# Side-chain replacements in an antibody Fv modelled against a MerR-type protein

The target, an HTH merR-type domain-containing protein from Lactobacillaceae, had this sequence: MAYSIGQVAEKTGLSSYTLRYYDKEGLMPFVHRGNGGRREFTENDMDFVDLISCLKETGMSLKEIRDFVKYVNGRQYYFGRTISYV

The starting antibody Fv had these chains: VH: QVQLVQSGAEVKKPGASVKVSCKASGYTFTRYDIHWVRQAPGQGLEWMGTIDTEEGKANYAQKFQGRVSMTRDTSTSTVYMELSSLRYEDTAVYYCARGEGDDDDGEDPDFGDGFGYWGQGTLVTVSS VL: QSVLTQPASVSGSPGQSITISCTGTSSVNIGDSDVSWYQQHPGKAPKLMIYENNKRPSGVSSRFSGSKSGNTASLTISGLQAEDEADYYCFSILDPDRLVFGGGTKLTVL

The site combined a helical stretch of the target, including Tyr17, Arg20, Tyr21 and Lys24, with loop residues such as Arg33 and Arg39 and the later helical residues Lys56 and Arg66. Target residues carry no prefix, whereas H: and L: mark the binder's heavy and light chains, each numbered sequentially. All structures and binding effects described here were computed, not measured. Each step began from the best design so far, called the template, and was compared with it.

## 1. L:Leu94

Methionine was put in place of L:Leu94, whose backbone hydrogen-bonded to Tyr21. Predicted affinity was essentially unchanged, and the template stood. Methionine kept the bond, which requires no particular side chain.

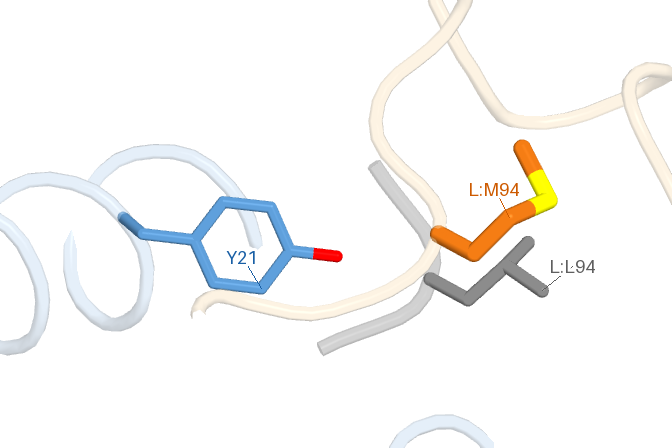
Methionine in place of L:Leu94 beside Tyr21, with the old side chain gray, the new one orange and target residues blue. The close-ups each come from a single predicted structure, whose polar contacts are dashed; only those that persist from model to model count as bonds in the text.

## 2. L:Ile93

Tryptophan took the place of L:Ile93, which packed against Tyr21. The variant underperformed severely in silico and was discarded. It could not be positioned reliably, though the large indole may simply have lacked room.

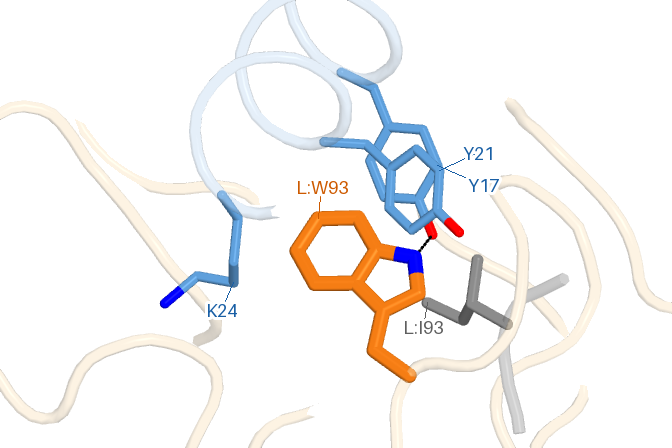
Tryptophan in place of L:Ile93, with Tyr17, Tyr21 and Lys24.

## 3. H:Glu55

Aspartate replaced H:Glu55, which lay against Ser16 and hydrogen-bonded to its side chain and backbone. The design scored level with the template and was not adopted. The shorter acid kept only the backbone bond, suggesting that the other contacts mattered little.

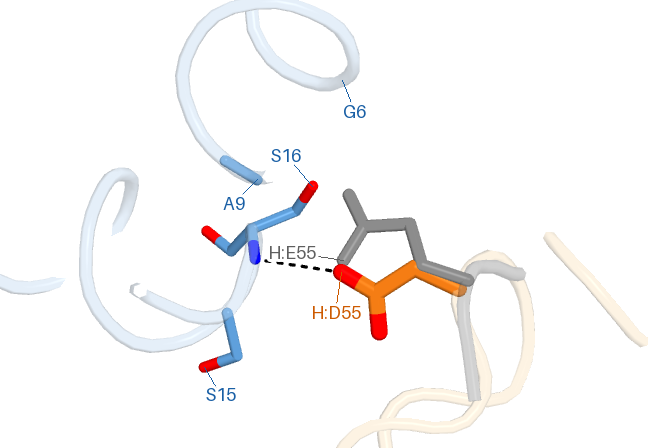
Aspartate in place of H:Glu55, near Ser15 and Ser16.

## 4. H:Asp104

This step placed tryptophan at H:Asp104, which formed salt bridges with Arg20 and Arg39 and a main-chain hydrogen bond with Arg38. Predicted affinity was lower, so aspartate stayed. The new pose was uncertain, but a bulky, neutral ring would be a poor substitute for a carboxylate among arginines.

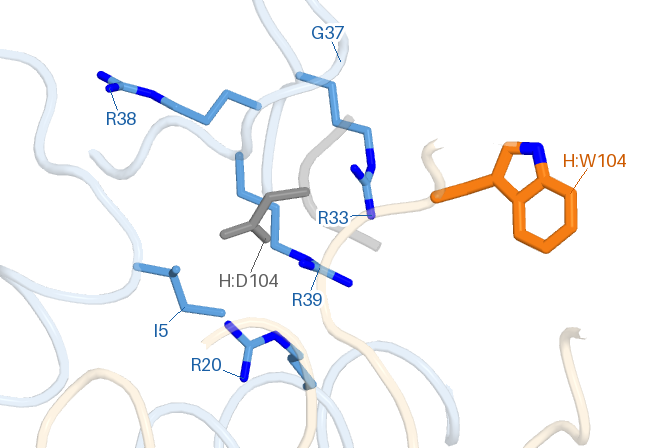
Tryptophan in place of H:Asp104, laid onto the earlier pose near Arg20, Arg38 and Arg39.

## 5. L:Ile93

Leucine was tried in place of L:Ile93, the residue resting on Tyr21. It scored below the template and was dropped. No dependable pose emerged. Since an isomer lost ground as well as tryptophan, isoleucine's β-branched shape probably mattered beyond its size and hydrophobicity.

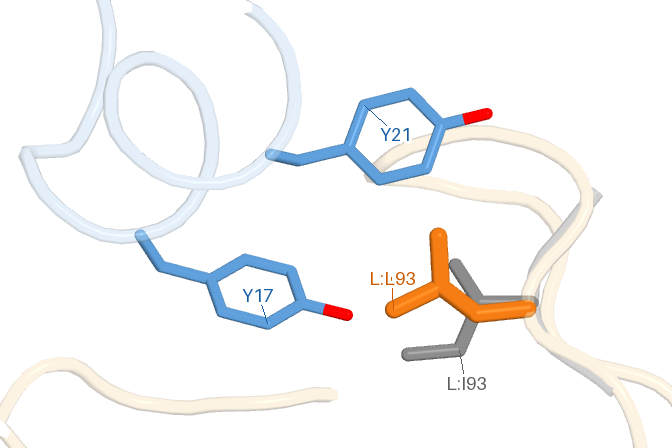
Leucine in place of L:Ile93, laid onto the earlier pose beside Tyr17 and Tyr21.

## 6. L:Asp95

Glutamate replaced L:Asp95, the salt-bridge partner of Lys56. The modelled interface deteriorated, and the replacement was rejected. Its contacts could not be assigned with confidence. With charge conserved, the extra methylene may have misplaced the carboxylate or disturbed the loop.

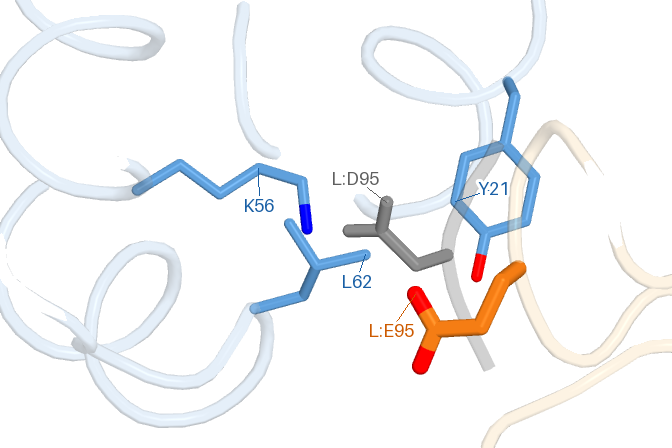
Glutamate in place of L:Asp95, with Tyr21, Lys56 and Leu62.

## 7. H:Asp102

Glutamine was put in place of H:Asp102, which was salt-bridged to Arg20. In silico the two designs performed alike, leaving the template unchanged. Glutamine packed on Arg20 instead. H:Lys57 gained contact with Leu14, while H:Asp52 and H:Glu55 lost contacts with Ser16. The charge at this position appeared dispensable.

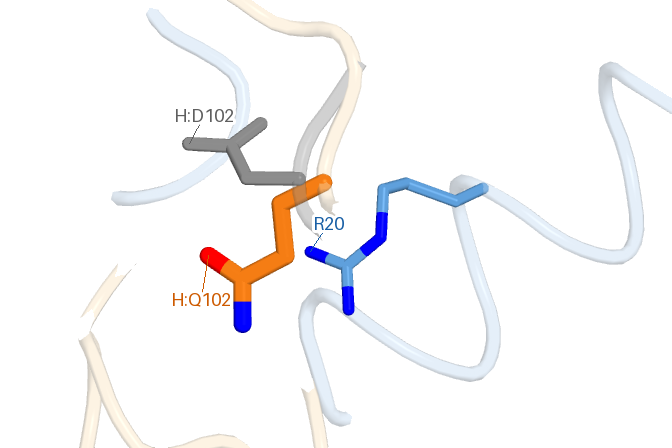
Glutamine in place of H:Asp102, beside Arg20.

## 8. L:Leu99

Glutamine took the place of L:Leu99, which only grazed Tyr17. The variant outperformed the template in silico and succeeded it. The amide hydrogen-bonded to Tyr17, as leucine's side chain could not. This plausibly outweighed the loss of H:His35 packing on Tyr17 and of the bond from H:Asp52 to the Ser16 backbone.

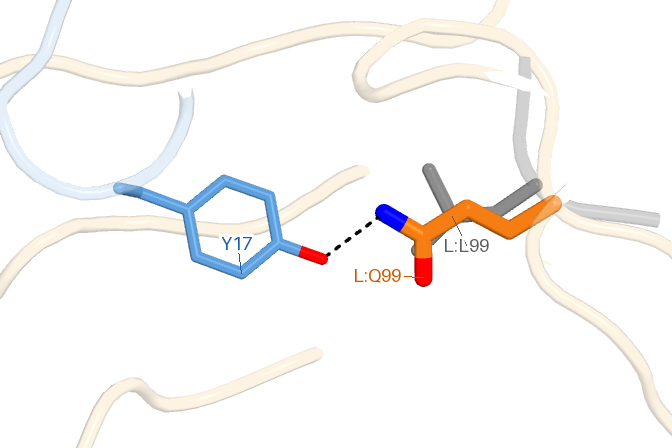
Glutamine in place of L:Leu99, beside Tyr17.

## 9. H:Asp102

Asparagine replaced H:Asp102, which in the new template scarcely reached Arg20. Predicted affinity was higher, and the replacement was carried forward. Asparagine packed on Arg20, although H:Asp52 lost its bond to the Tyr17 backbone. Removing a poorly paired charge from an acidic loop may have helped. Glutamine had removed it without benefit, albeit in an earlier template, so the shorter length perhaps counted too.

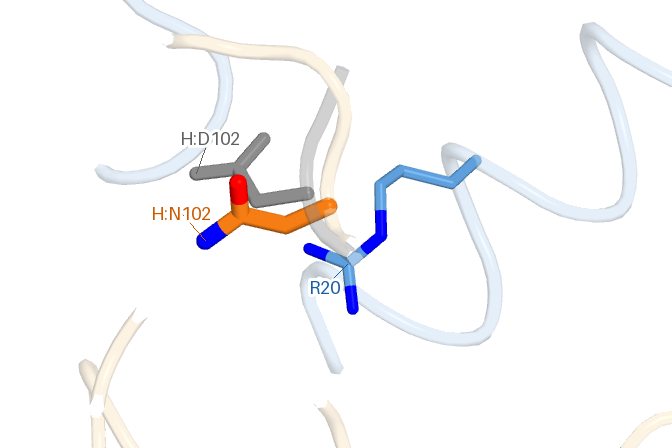
Asparagine in place of H:Asp102, beside Arg20.

## 10. L:Ser33

Arginine was introduced in place of L:Ser33, which had no consistent contact with the target. The modelled interface neither improved nor deteriorated appreciably, and serine remained. Arginine hydrogen-bonded to Tyr21 but also approached Arg66, whose like charge may have cancelled the gain.

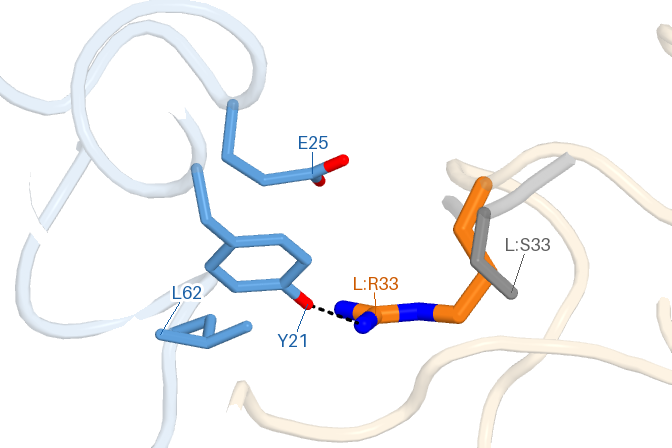
Arginine in place of L:Ser33, with Tyr21, Glu25 and Leu62.

## 11. H:Asp113

Glutamine replaced H:Asp113, which formed a salt bridge with Lys24. The variant scored about even with the template and was set aside. Glutamine merely brushed Tyr21 and Glu25. L:Asp34 also lost its bridge to Lys24, while H:Glu100 came to pack on that lysine. Neither bridge seemed essential.

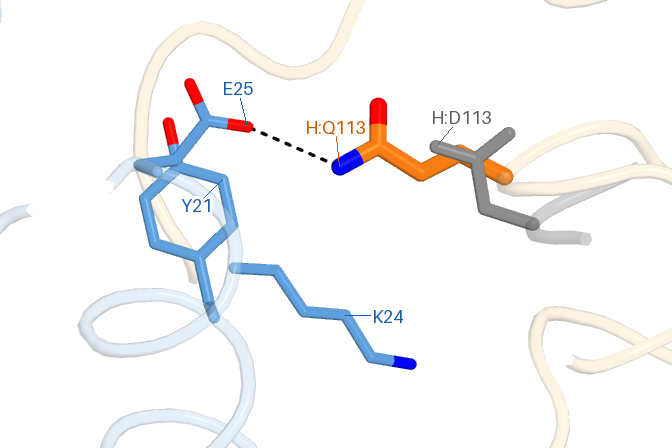
Glutamine in place of H:Asp113, with Tyr21, Lys24 and Glu25.

## 12. H:Asn102

Tyrosine was tried in place of H:Asn102, which packed on Arg20. It underperformed in silico, so asparagine was retained. Tyrosine also packed on Arg20, and the contacts therefore did not explain the decline.

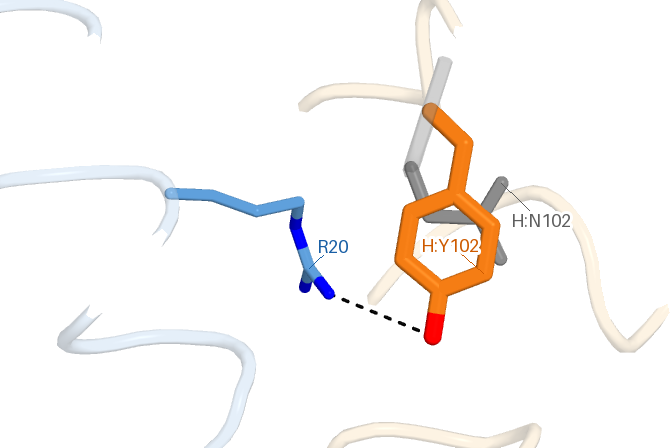
Tyrosine in place of H:Asn102, beside Arg20.

## 13. L:Asp32 and L:Pro96

This step combined asparagine in place of L:Asp32 with glycine in place of L:Pro96. The aspartate lightly touched Glu25, Lys63 and Arg66, and the proline packed on Tyr17, Thr18 and Tyr21. Predicted affinity was far lower, and the pair was discarded. No reliable pose was obtained. Glycine would remove both packing surface and backbone rigidity, but the two replacements' effects could not be separated.

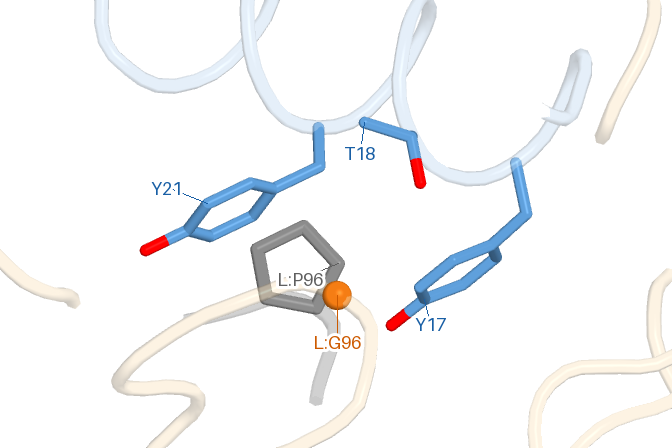
Glycine in place of L:Pro96, with Tyr17, Thr18 and Tyr21.

## 14. L:Pro96

Leucine alone replaced L:Pro96, which sat against Tyr17, Thr18 and Tyr21. The modelled interface deteriorated sharply, and proline stayed. Leucine touched the same residues, but H:Asn59 lost its hydrogen bonds to Ser15 and Thr18. H:Asp52 exchanged its Arg20 salt bridge for a bond to the Tyr17 backbone. Proline's compact, rigid ring probably allowed these heavy-chain residues to sit favorably.

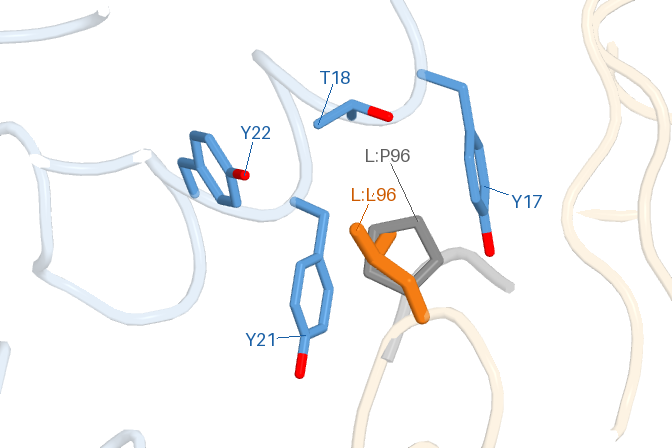
Leucine in place of L:Pro96, with Tyr17, Thr18, Tyr21 and Tyr22.

## 15. H:Gly112 and H:Asp113

Arginine was put in place of H:Gly112, which had no lasting target contact, and tyrosine in place of H:Asp113, a salt-bridge partner of Lys24. Together they scored above the template, and both were carried forward.

The arginine formed a salt bridge with Glu25 and hydrogen-bonded to the Lys24 backbone. The tyrosine packed on Tyr21, Lys24 and Glu25 and hydrogen-bonded to Glu25. Elsewhere, H:His35 packed on Tyr17, H:Glu100 packed on Lys24 and H:Asp104 bridged to Arg20. The bridges from H:Asp33 to Arg20 and L:Asp34 to Lys24 disappeared, as did the bond from L:Leu94 to Tyr21. Engaging the acidic Glu25 and covering more of the helix likely helped, though neither replacement was tested alone.

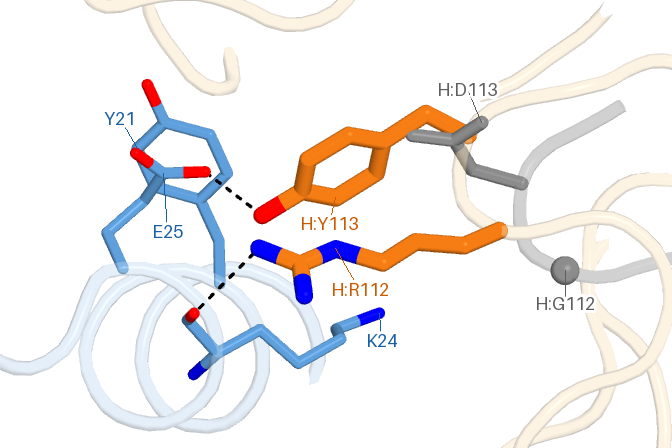
Arginine in place of H:Gly112 and tyrosine in place of H:Asp113, with Tyr21, Lys24 and Glu25.

## 16. H:His35 and H:Asp104

Aspartate replaced H:His35, which packed on Tyr17, while tyrosine replaced H:Asp104, which engaged Arg20, Arg39 and the Arg38 backbone. The variant scored far below the template and was rejected. The aspartate made no persistent contact, and the tyrosine only skimmed Arg33 and Gly37. H:Asp103 lost its hold on Arg33 and H:Glu100 its packing on Lys24, although the H:Asp33 bridge and L:Leu94 bond returned. Losing the carboxylate among the arginines probably contributed, as in step 4, but each replacement's share remained unknown.

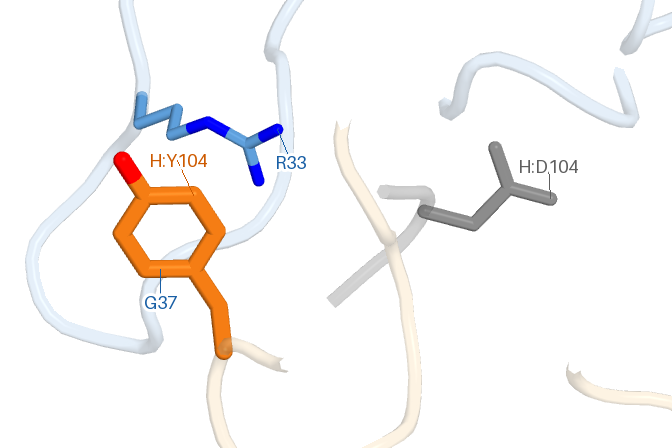
Tyrosine in place of H:Asp104 near Arg33 and Gly37, with the old binder laid onto the new pose.

## 17. L:Ser33

Arginine was again placed at L:Ser33, which still had no regular target contact. Predicted affinity hardly moved, and the template was kept. This time arginine packed on Leu62. Its differing partners in the two templates suggested that it had no strongly preferred site.

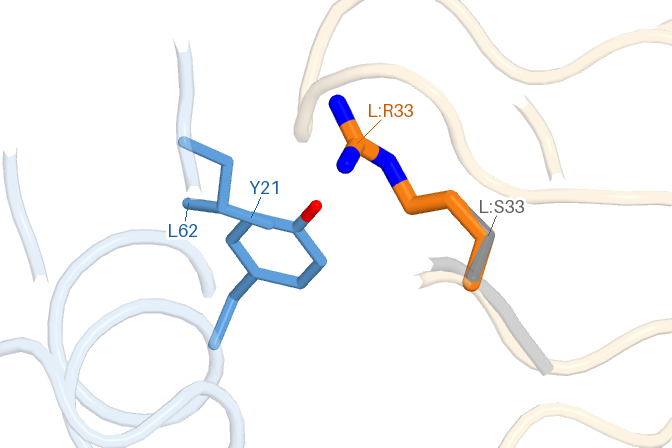
Arginine in place of L:Ser33, with Tyr21 and Leu62.

## The final design and the target's preferences

The best design came from step 15 and carried L:Gln99, H:Asn102, H:Arg112 and H:Tyr113. It greatly outperformed the starting Fv in silico, with a confidently predicted interface.

Its chains were: VH: QVQLVQSGAEVKKPGASVKVSCKASGYTFTRYDIHWVRQAPGQGLEWMGTIDTEEGKANYAQKFQGRVSMTRDTSTSTVYMELSSLRYEDTAVYYCARGEGNDDDGEDPDFRYGFGYWGQGTLVTVSS VL: QSVLTQPASVSGSPGQSITISCTGTSSVNIGDSDVSWYQQHPGKAPKLMIYENNKRPSGVSSRFSGSKSGNTASLTISGLQAEDEADYYCFSILDPDRQVFGGGTKLTVL

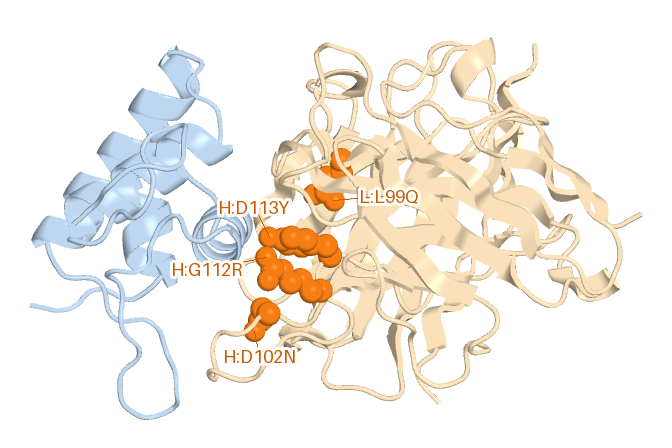
The final complex, with the target pale blue, the binder pale orange and side chains differing from the start as orange spheres.

The predictions favored closely fitted packing on Tyr17, Thr18 and Tyr21, supplied by L:Ile93 and L:Pro96, with a hydrogen-bonding amide at L:Gln99. They favored short acids at H:Asp104, facing Arg20 and Arg39, and at L:Asp95, facing Lys56. H:Asp52 and H:Asp103 added salt bridges, and H:Asn59 bonded to Ser15 and Thr18, but these positions were never varied. Not every basic residue called for another acid: a small neutral amide suited H:Asn102 beside Arg20, and the cationic and aromatic pair of H:Arg112 and H:Tyr113 suited Lys24 and Glu25.

The replacements tried at L:Ser33, L:Leu94 and H:Glu55 made little predicted difference. The computed results argued against aromatic bulk at H:Asn102 or H:Asp104, lengthening L:Asp95, and altering the shape of L:Ile93 or L:Pro96.